Designing a minibinder against a Paraburkholderia NIPSNAP family protein

Target sequence: MIYELRQYTPNPEKESIMRERFLKTLPLFEKHGLTLVFATNPVEDPRQLWYVLSFESEPARVAAWAAFLADPEWLEIKKQSEVGGPVLQEIKKSILAGDSAVAEALAASK

Starting binder sequence: DEQLLKLFSSLSKEEQLVFFIMMFEQFRRQMKQLLEEAAKSEDEKEKEANAEFIKQLVQMMQELARAFVEHVRENFGGDAQQ

Modelled complex:
Amino acid sequence: MIYELRQYTPNPEKESIMRERFLKTLPLFEKHGLTLVFATNPVEDPRQLWYVLSFESEPARVAAWAAFLADPEWLEIKKQSEVGGPVLQEIKKSILAGDSAVAEALAASK
Amino acid sequence: DEQLLKLFSSLSKEEQLVFFIMMFEQFRRQMKQLLEEAAKSEDEKEKEANAEFIKQLVQMMQELARAFVEHVRENFGGDAQQ
Repeated sequence: MIYELRQYTPNPEKESIMRERFLKTLPLFEKHGLTLVFATNPVEDPRQLWYVLSFESEPARVAAWAAFLADPEWLEIKKQSEVGGPVLQEIKKSILAGDSAVAEALAASK
Repeated sequence: DEQLLKLFSSLSKEEQLVFFIMMFEQFRRQMKQLLEEAAKSEDEKEKEANAEFIKQLVQMMQELARAFVEHVRENFGGDAQQ
């Protein structure tokens, strides 16, 4: 398993557009194998959007992103959302390997 | 649970992130299973019990999300300091 944490900071006055675009994107994530684990708006800064995706492997992650980014529905959603300028000020990405030791320890604690 | 806290404390900060994510995956699978059971035609007590478990699971996932965010900000939040 490969996990990807994404942390979005929207540009000023783009918070609602960011949230609306993300919700429209979720069916396309599912279509292309980007599995959403969870999403949240941090309590101390609810303007941000944080979410985690899971993939079976690094090759699967690369292929899923490539397919999603090429999807004409996504390209249209992005185009429409950015008519008034870029939606995102910052994107932070962290790629995490699923740890077999952590998985084994969790199974043993049950 | 005391054993889970002991396990968590023995992990590195990065392993603790993976631990949070794996807990989310477990809760998501439990949620899917409960929703599938609730969709079946069953008696009213079973439906009410499933609804209560789903509500509790949502609350646990919300608390886990807060703990995850706090953990990231405290241990990996170089940008937040600025």

The site spans the target's strands, which present Tyr3, Leu5, Val37, Phe38, Trp50, Val52 and Leu96, and a helix bearing Val102, Ala105 and Leu106. The binder meets it mainly through its second and third helices. Every structure and outcome here is a computational prediction, not a laboratory finding. Each design makes substitutions in the best binder so far, called the working design, and is compared with it.

1. The binder is changed by histidine in place of Gln26. No net effect on binding is predicted. Glutamine only grazes the target's Lys110, whereas histidine rests against both Lys110 and Leu106. However, the binder's Phe19 and Met22 lose Leu106, so the gain may simply be offset. Gln26 stays.

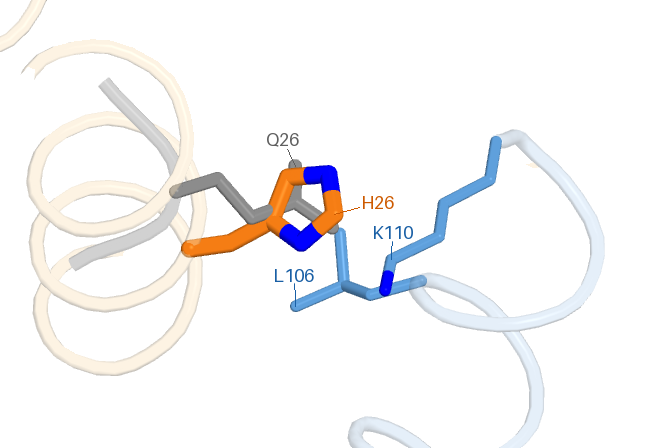
Histidine in place of Gln26 near the target's Leu106 and Lys110, with the old side chain gray, the new one orange and target residues blue. Each close-up shows one of several predicted models, with close polar atoms joined by dashes; some don't hold up in repeat predictions, and the text doesn't count them.

2. Arginine in place of Glu14 appears beneficial to predicted binding. Both side chains lie against the target's Leu96, and the only new contact is between the binder's Met22 and the target's Asp99. The charge reversal may suit a region near that aspartate, though no salt bridge appears. This becomes the working design.

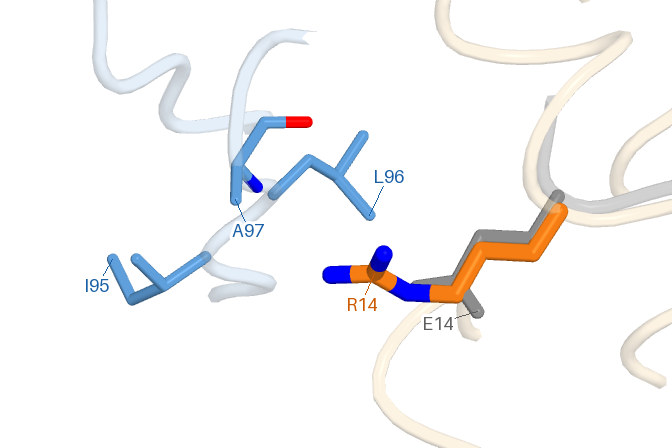
Arginine in place of Glu14, with the target's Ile95, Leu96 and Ala97.

3. Next come asparagine in place of Ala65 and phenylalanine in place of Gly77; the computed verdict is strongly detrimental. Ala65 had touched the target's Thr40 and Gly77 had brushed its Lys92, but the variant has no reliable placement. A poorly accommodated amide or a less flexible loop could be responsible. Neither is kept.

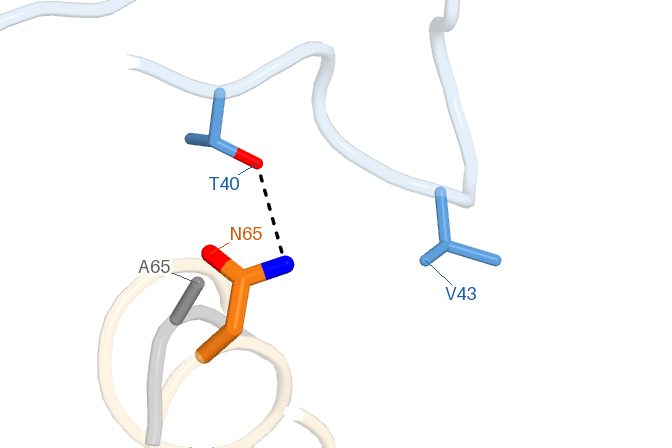
Asparagine in place of Ala65, with the target's Thr40 and Val43.

4. The change is tyrosine in place of both Leu17 and Phe24, and the modelled hold on the target is far looser. The original residues cover the target's Leu96 and Phe38, respectively. With no dependable model of the complex, we can only suspect that extra bulk or hydroxyl groups suit these nonpolar contacts badly. Both are discarded.

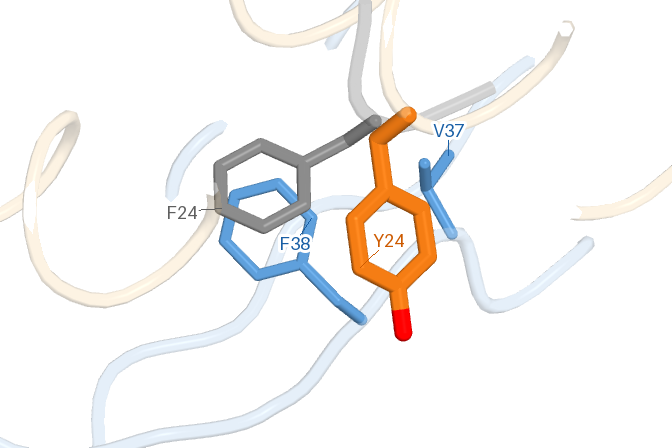
Tyrosine in place of Phe24, with the target's Val37 and Phe38.

5. Introduced into the working design, glutamine in place of Met22 produces a predicted gain in binding. Methionine spreads across the target's Tyr3, Gly98, Asp99, Val102, Ala103 and Leu106. Glutamine keeps Tyr3, Asp99 and Val102, and hydrogen-bonds to the Asp99 backbone. Satisfying that backbone plausibly outweighs the lost packing, as may the easing of a like-charge approach between the binder's Glu15 and Asp99. Gln22 is carried forward.

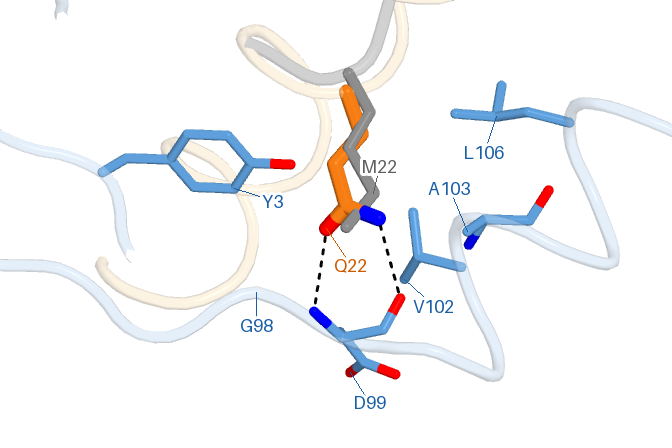
Glutamine in place of Met22, with the target's Tyr3, Asp99, Val102 and Leu106.

6. The binder receives alanine in place of Leu7 and phenylalanine in place of Ala65. A large impairment of binding is predicted. Ala7 settles against the target's Ala105, which leucine hardly reached, and Phe65 meets the target's Phe38 and Thr40 as alanine did. The binder's Gln22, however, loses its hydrogen bond. Either substitution might have shifted the fit, and neither is kept.

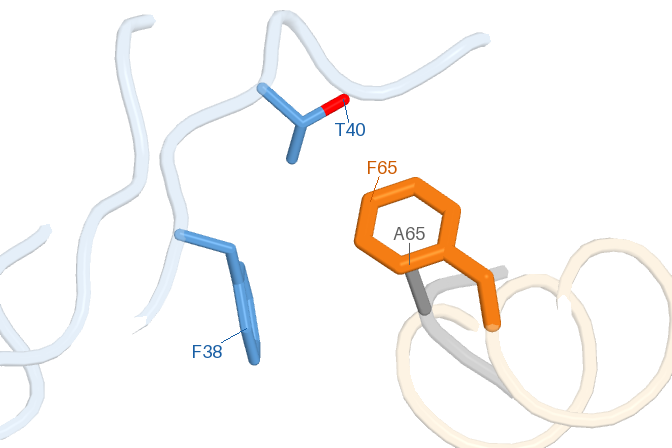
Phenylalanine in place of Ala65, with the target's Phe38 and Thr40.

7. Aspartate in place of Phe19, with tyrosine in place of Ile21, appears highly detrimental to predicted binding. Phe19 had covered the target's Val102 and Leu106, and Ile21 its Tyr3 and Val52. No trustworthy arrangement emerges. A charge facing nonpolar residues and a ring crowding the strands are both plausible causes, and the pair is dropped.

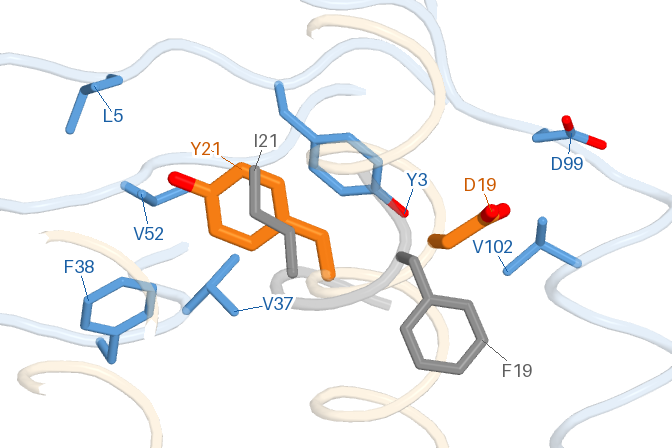
Tyrosine in place of Ile21 and aspartate in place of Phe19, laid onto the earlier design's pose, with the target's Tyr3, Val52 and Val102.

8. We turn to phenylalanine in place of Ile21 and leucine in place of Val69; the computed verdict is severely detrimental. Ile21 had fitted against the target's Tyr3 and Val52, and Val69 against its Pro42 and Trp50. The variant's position is uncertain. Both substitutions stay hydrophobic, which suggests a problem of size or shape at one position or both. The working design stands.

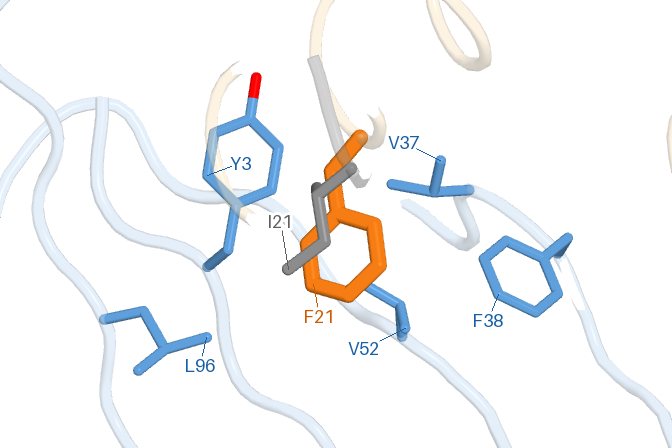
Phenylalanine in place of Ile21, with the target's Tyr3, Phe38 and Val52.

9. The changes are isoleucine in place of Leu17 and methionine in place of Phe68, and the modelled hold is tighter. Isoleucine packs against the target's Leu96, which leucine by now only skims. Methionine retains the target's Leu5, Phe38 and Trp50 while giving up Val52; its flexible chain may fit among them better than a rigid ring. This comparison cannot divide the credit, and both are adopted.

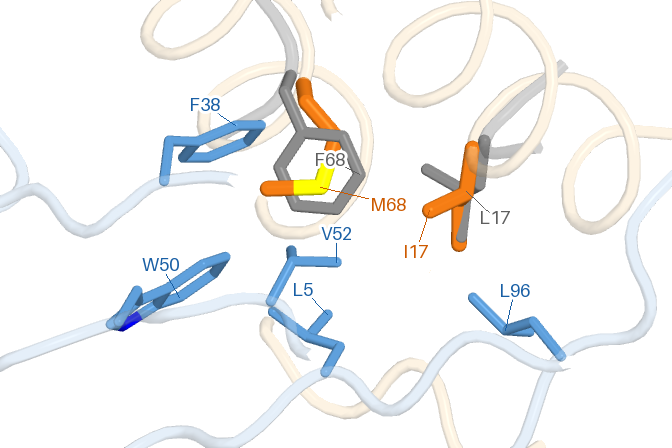
Methionine in place of Phe68 and isoleucine in place of Leu17, with the target's Leu5, Phe38, Trp50 and Leu96.

10. Tyrosine in place of Val69 produces a large predicted loss in binding. It keeps the target's Pro42 and Trp50 and reaches its Glu44, which also gains a salt bridge to the binder's Arg66. Yet the binder's Phe24 loses the target's Val37, and its Arg28 loses a hydrogen bond to that residue's backbone. The larger side chain probably displaces the binder from the strands. Val69 stays.

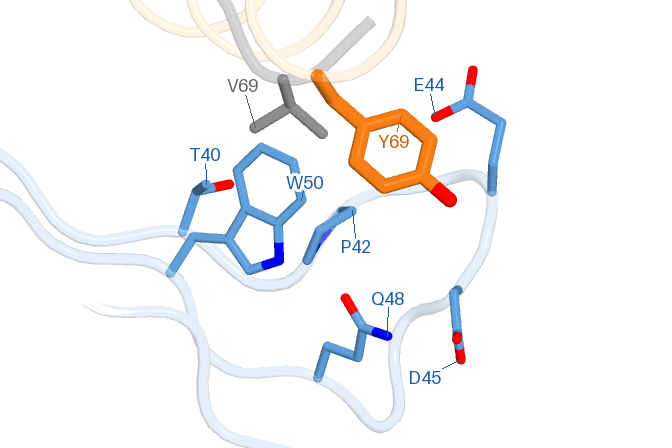
Tyrosine in place of Val69, with the target's Pro42, Glu44 and Trp50.

11. The binder is changed by isoleucine in place of Ala65 and asparagine in place of Gln81. What follows is a predicted enhancement of binding. Alanine here touches only the target's Phe38, while isoleucine also reaches Thr40, and the binder's Glu25 regains the target's Val37. Residue 81 keeps its backbone hydrogen bond to the target's Ser94. Better filling at 65 is a reasonable explanation, but that substitution is not isolated. Both enter the working design.

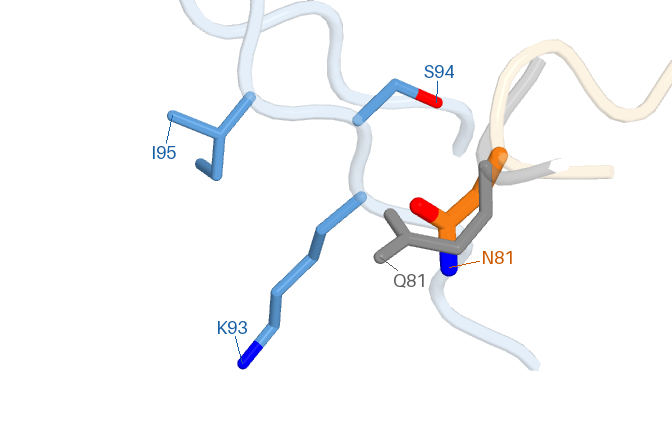
Asparagine in place of Gln81, with the target's Lys93, Ser94 and Ile95.

12. Histidine in place of Gln26, with proline in place of Gly78, appears inconsequential for predicted binding. Either residue at 26 touches the target's Leu106. Proline, which has no backbone NH and restricts the loop, loses glycine's hydrogen bond to the target's Gln7, and the binder's Asp79 leaves the target's Lys92. These loop contacts may therefore contribute little. Neither substitution is retained.

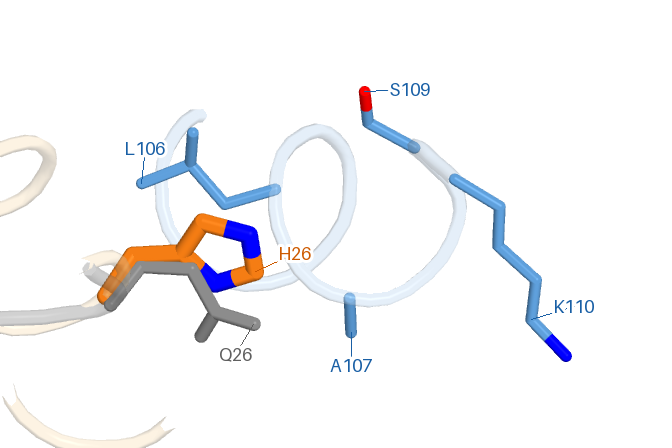
Histidine in place of Gln26, with the target's Leu106, Ser109 and Lys110.

13. Consider alanine in place of Glu36 and isoleucine in place of Phe76; the computed verdict is detrimental. Neither position contacts the target consistently, before or after, so direct contacts do not explain this. The binder's Leu4 does lose the target's Ala105 and Leu106, perhaps through an indirect shift of the helices. Both are set aside.

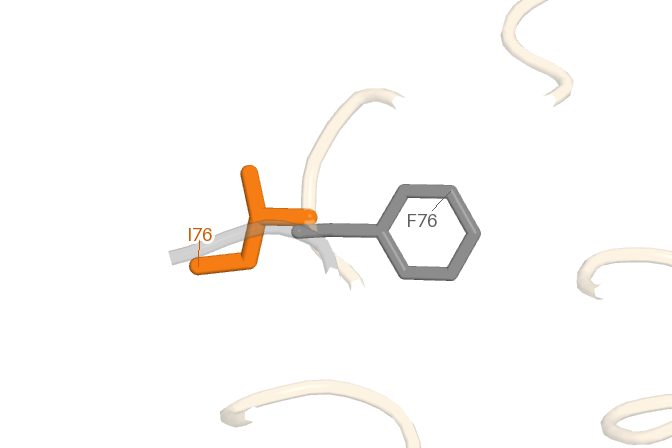
Isoleucine in place of Phe76, with no target residue close enough to be drawn.

14. The changes are glutamate in place of Arg14 and phenylalanine in place of Met68, and the modelled hold is looser. In the working design, Arg14 hydrogen-bonds to the backbone of the target's Ile95; glutamate keeps only the packing against Leu96. Phe68 trades the target's Trp50 for Val52. Either reversal could contribute, and neither is kept.

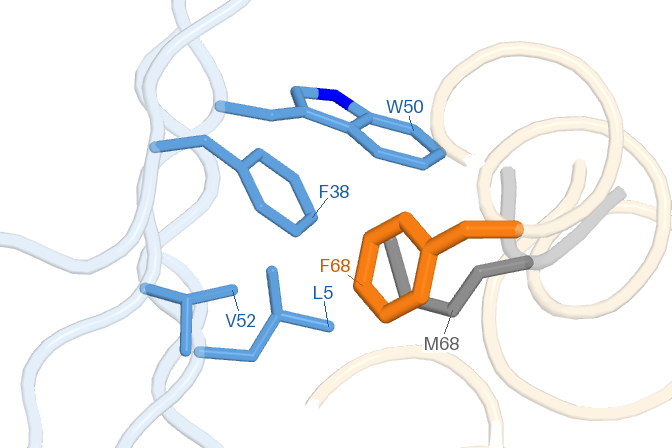
Phenylalanine in place of Met68, with the target's Leu5, Phe38, Trp50 and Val52.

15. Introduced alone, phenylalanine in place of Met68 produces a predicted loss in binding. It again keeps the target's Leu5 and Phe38 but exchanges Trp50 for Val52. This isolates a preference for methionine in the working design, probably because it adapts better to the space beside Trp50. Met68 stays.

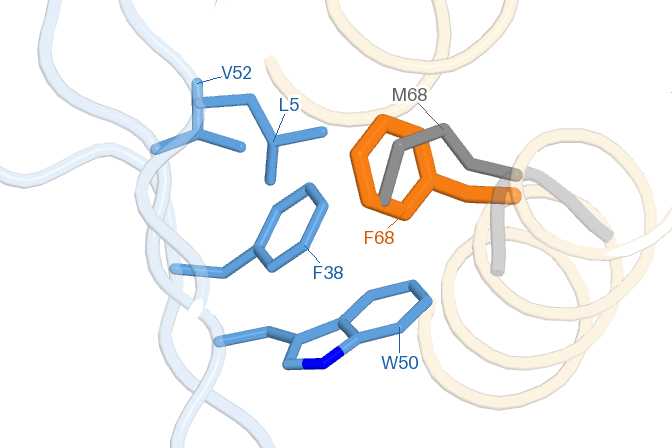
Phenylalanine in place of Met68, with the target's Leu5, Phe38, Trp50 and Val52.

16. The binder takes histidine in place of Gln26 alone, and no net effect on binding is predicted. Both residues touch the target's Leu106. The binder's Phe19 loses that leucine and its Leu11 loses the target's Val102, apparently at little cost. Gln26 remains.

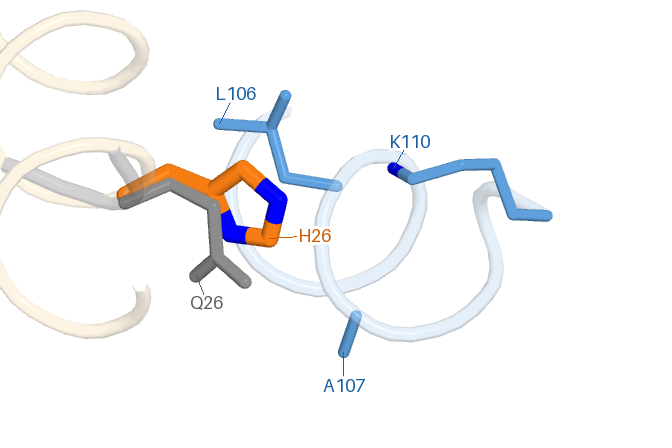
Histidine in place of Gln26, with the target's Leu106, Ala107 and Lys110.

17. Lysine in place of Gln3, with histidine in place of Gln26, appears inconsequential for predicted binding. Binder position 3 makes no lasting target contact with either side chain, so the added charge has no evident partner. Histidine again rests on the target's Leu106, with the same changes elsewhere as in design 16. Neither is adopted.

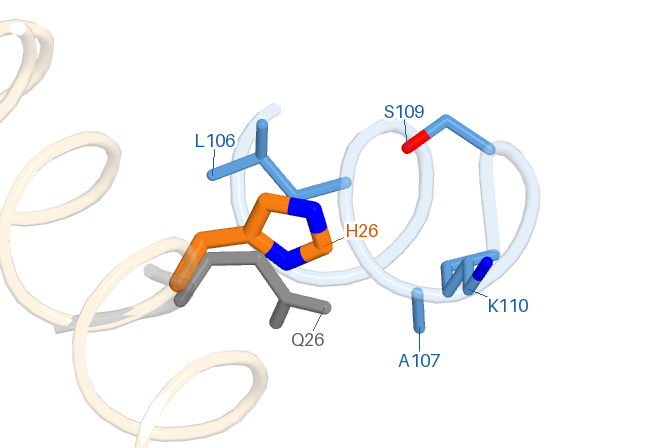
Histidine in place of Gln26, with the target's Leu106, Ser109 and Lys110.

The best overall is design 11, which carries Arg14, Ile17, Gln22, Ile65, Met68 and Asn81. Its interface is confidently modelled, and it is predicted to bind far better than the starting binder.

Final binder sequence: DEQLLKLFSSLSKREQIVFFIQMFEQFRRQMKQLLEEAAKSEDEKEKEANAEFIKQLVQMMQELIRAMVEHVRENFGGDANQ

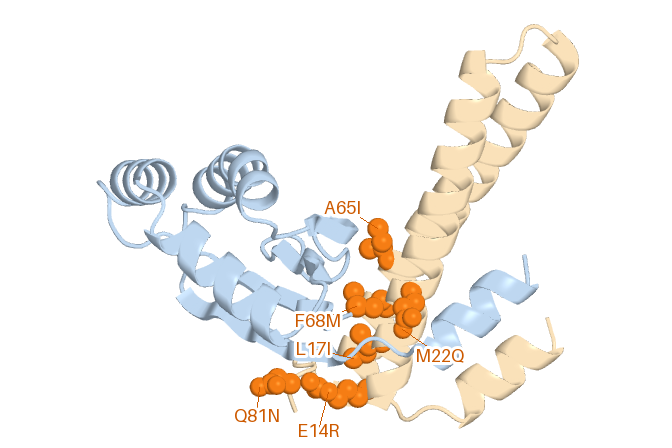
The whole final complex, with the target pale blue, the binder pale orange and side chains that differ from the start as orange spheres.

For this target, the predictions favor closely fitted nonpolar side chains over the strands. Binder Ile17 meets target Leu96, Ile21 meets Tyr3 and Val52, and Phe24 and Ile65 meet Phe38. The clearest preferences here are flexible methionine at 68 and compact valine at 69, both against the target's Trp50. The binder's Leu4, Phe19 and Met23 cover Leu106 on the target's helix.

The predictions also favor polar side chains that reach the target's backbone: binder Gln22 to Asp99, Arg14 to Ile95 and, though never varied, Arg28 to Val37. Binder position 26 accepts glutamine or histidine about equally.

The models argue against tyrosine at binder position 69, phenylalanine at 68 and glutamate at 14. Rings at 21 or 65, tyrosine at 17 or 24, aspartate at 19 and asparagine at 65 also warrant caution, although each was tried only alongside another substitution.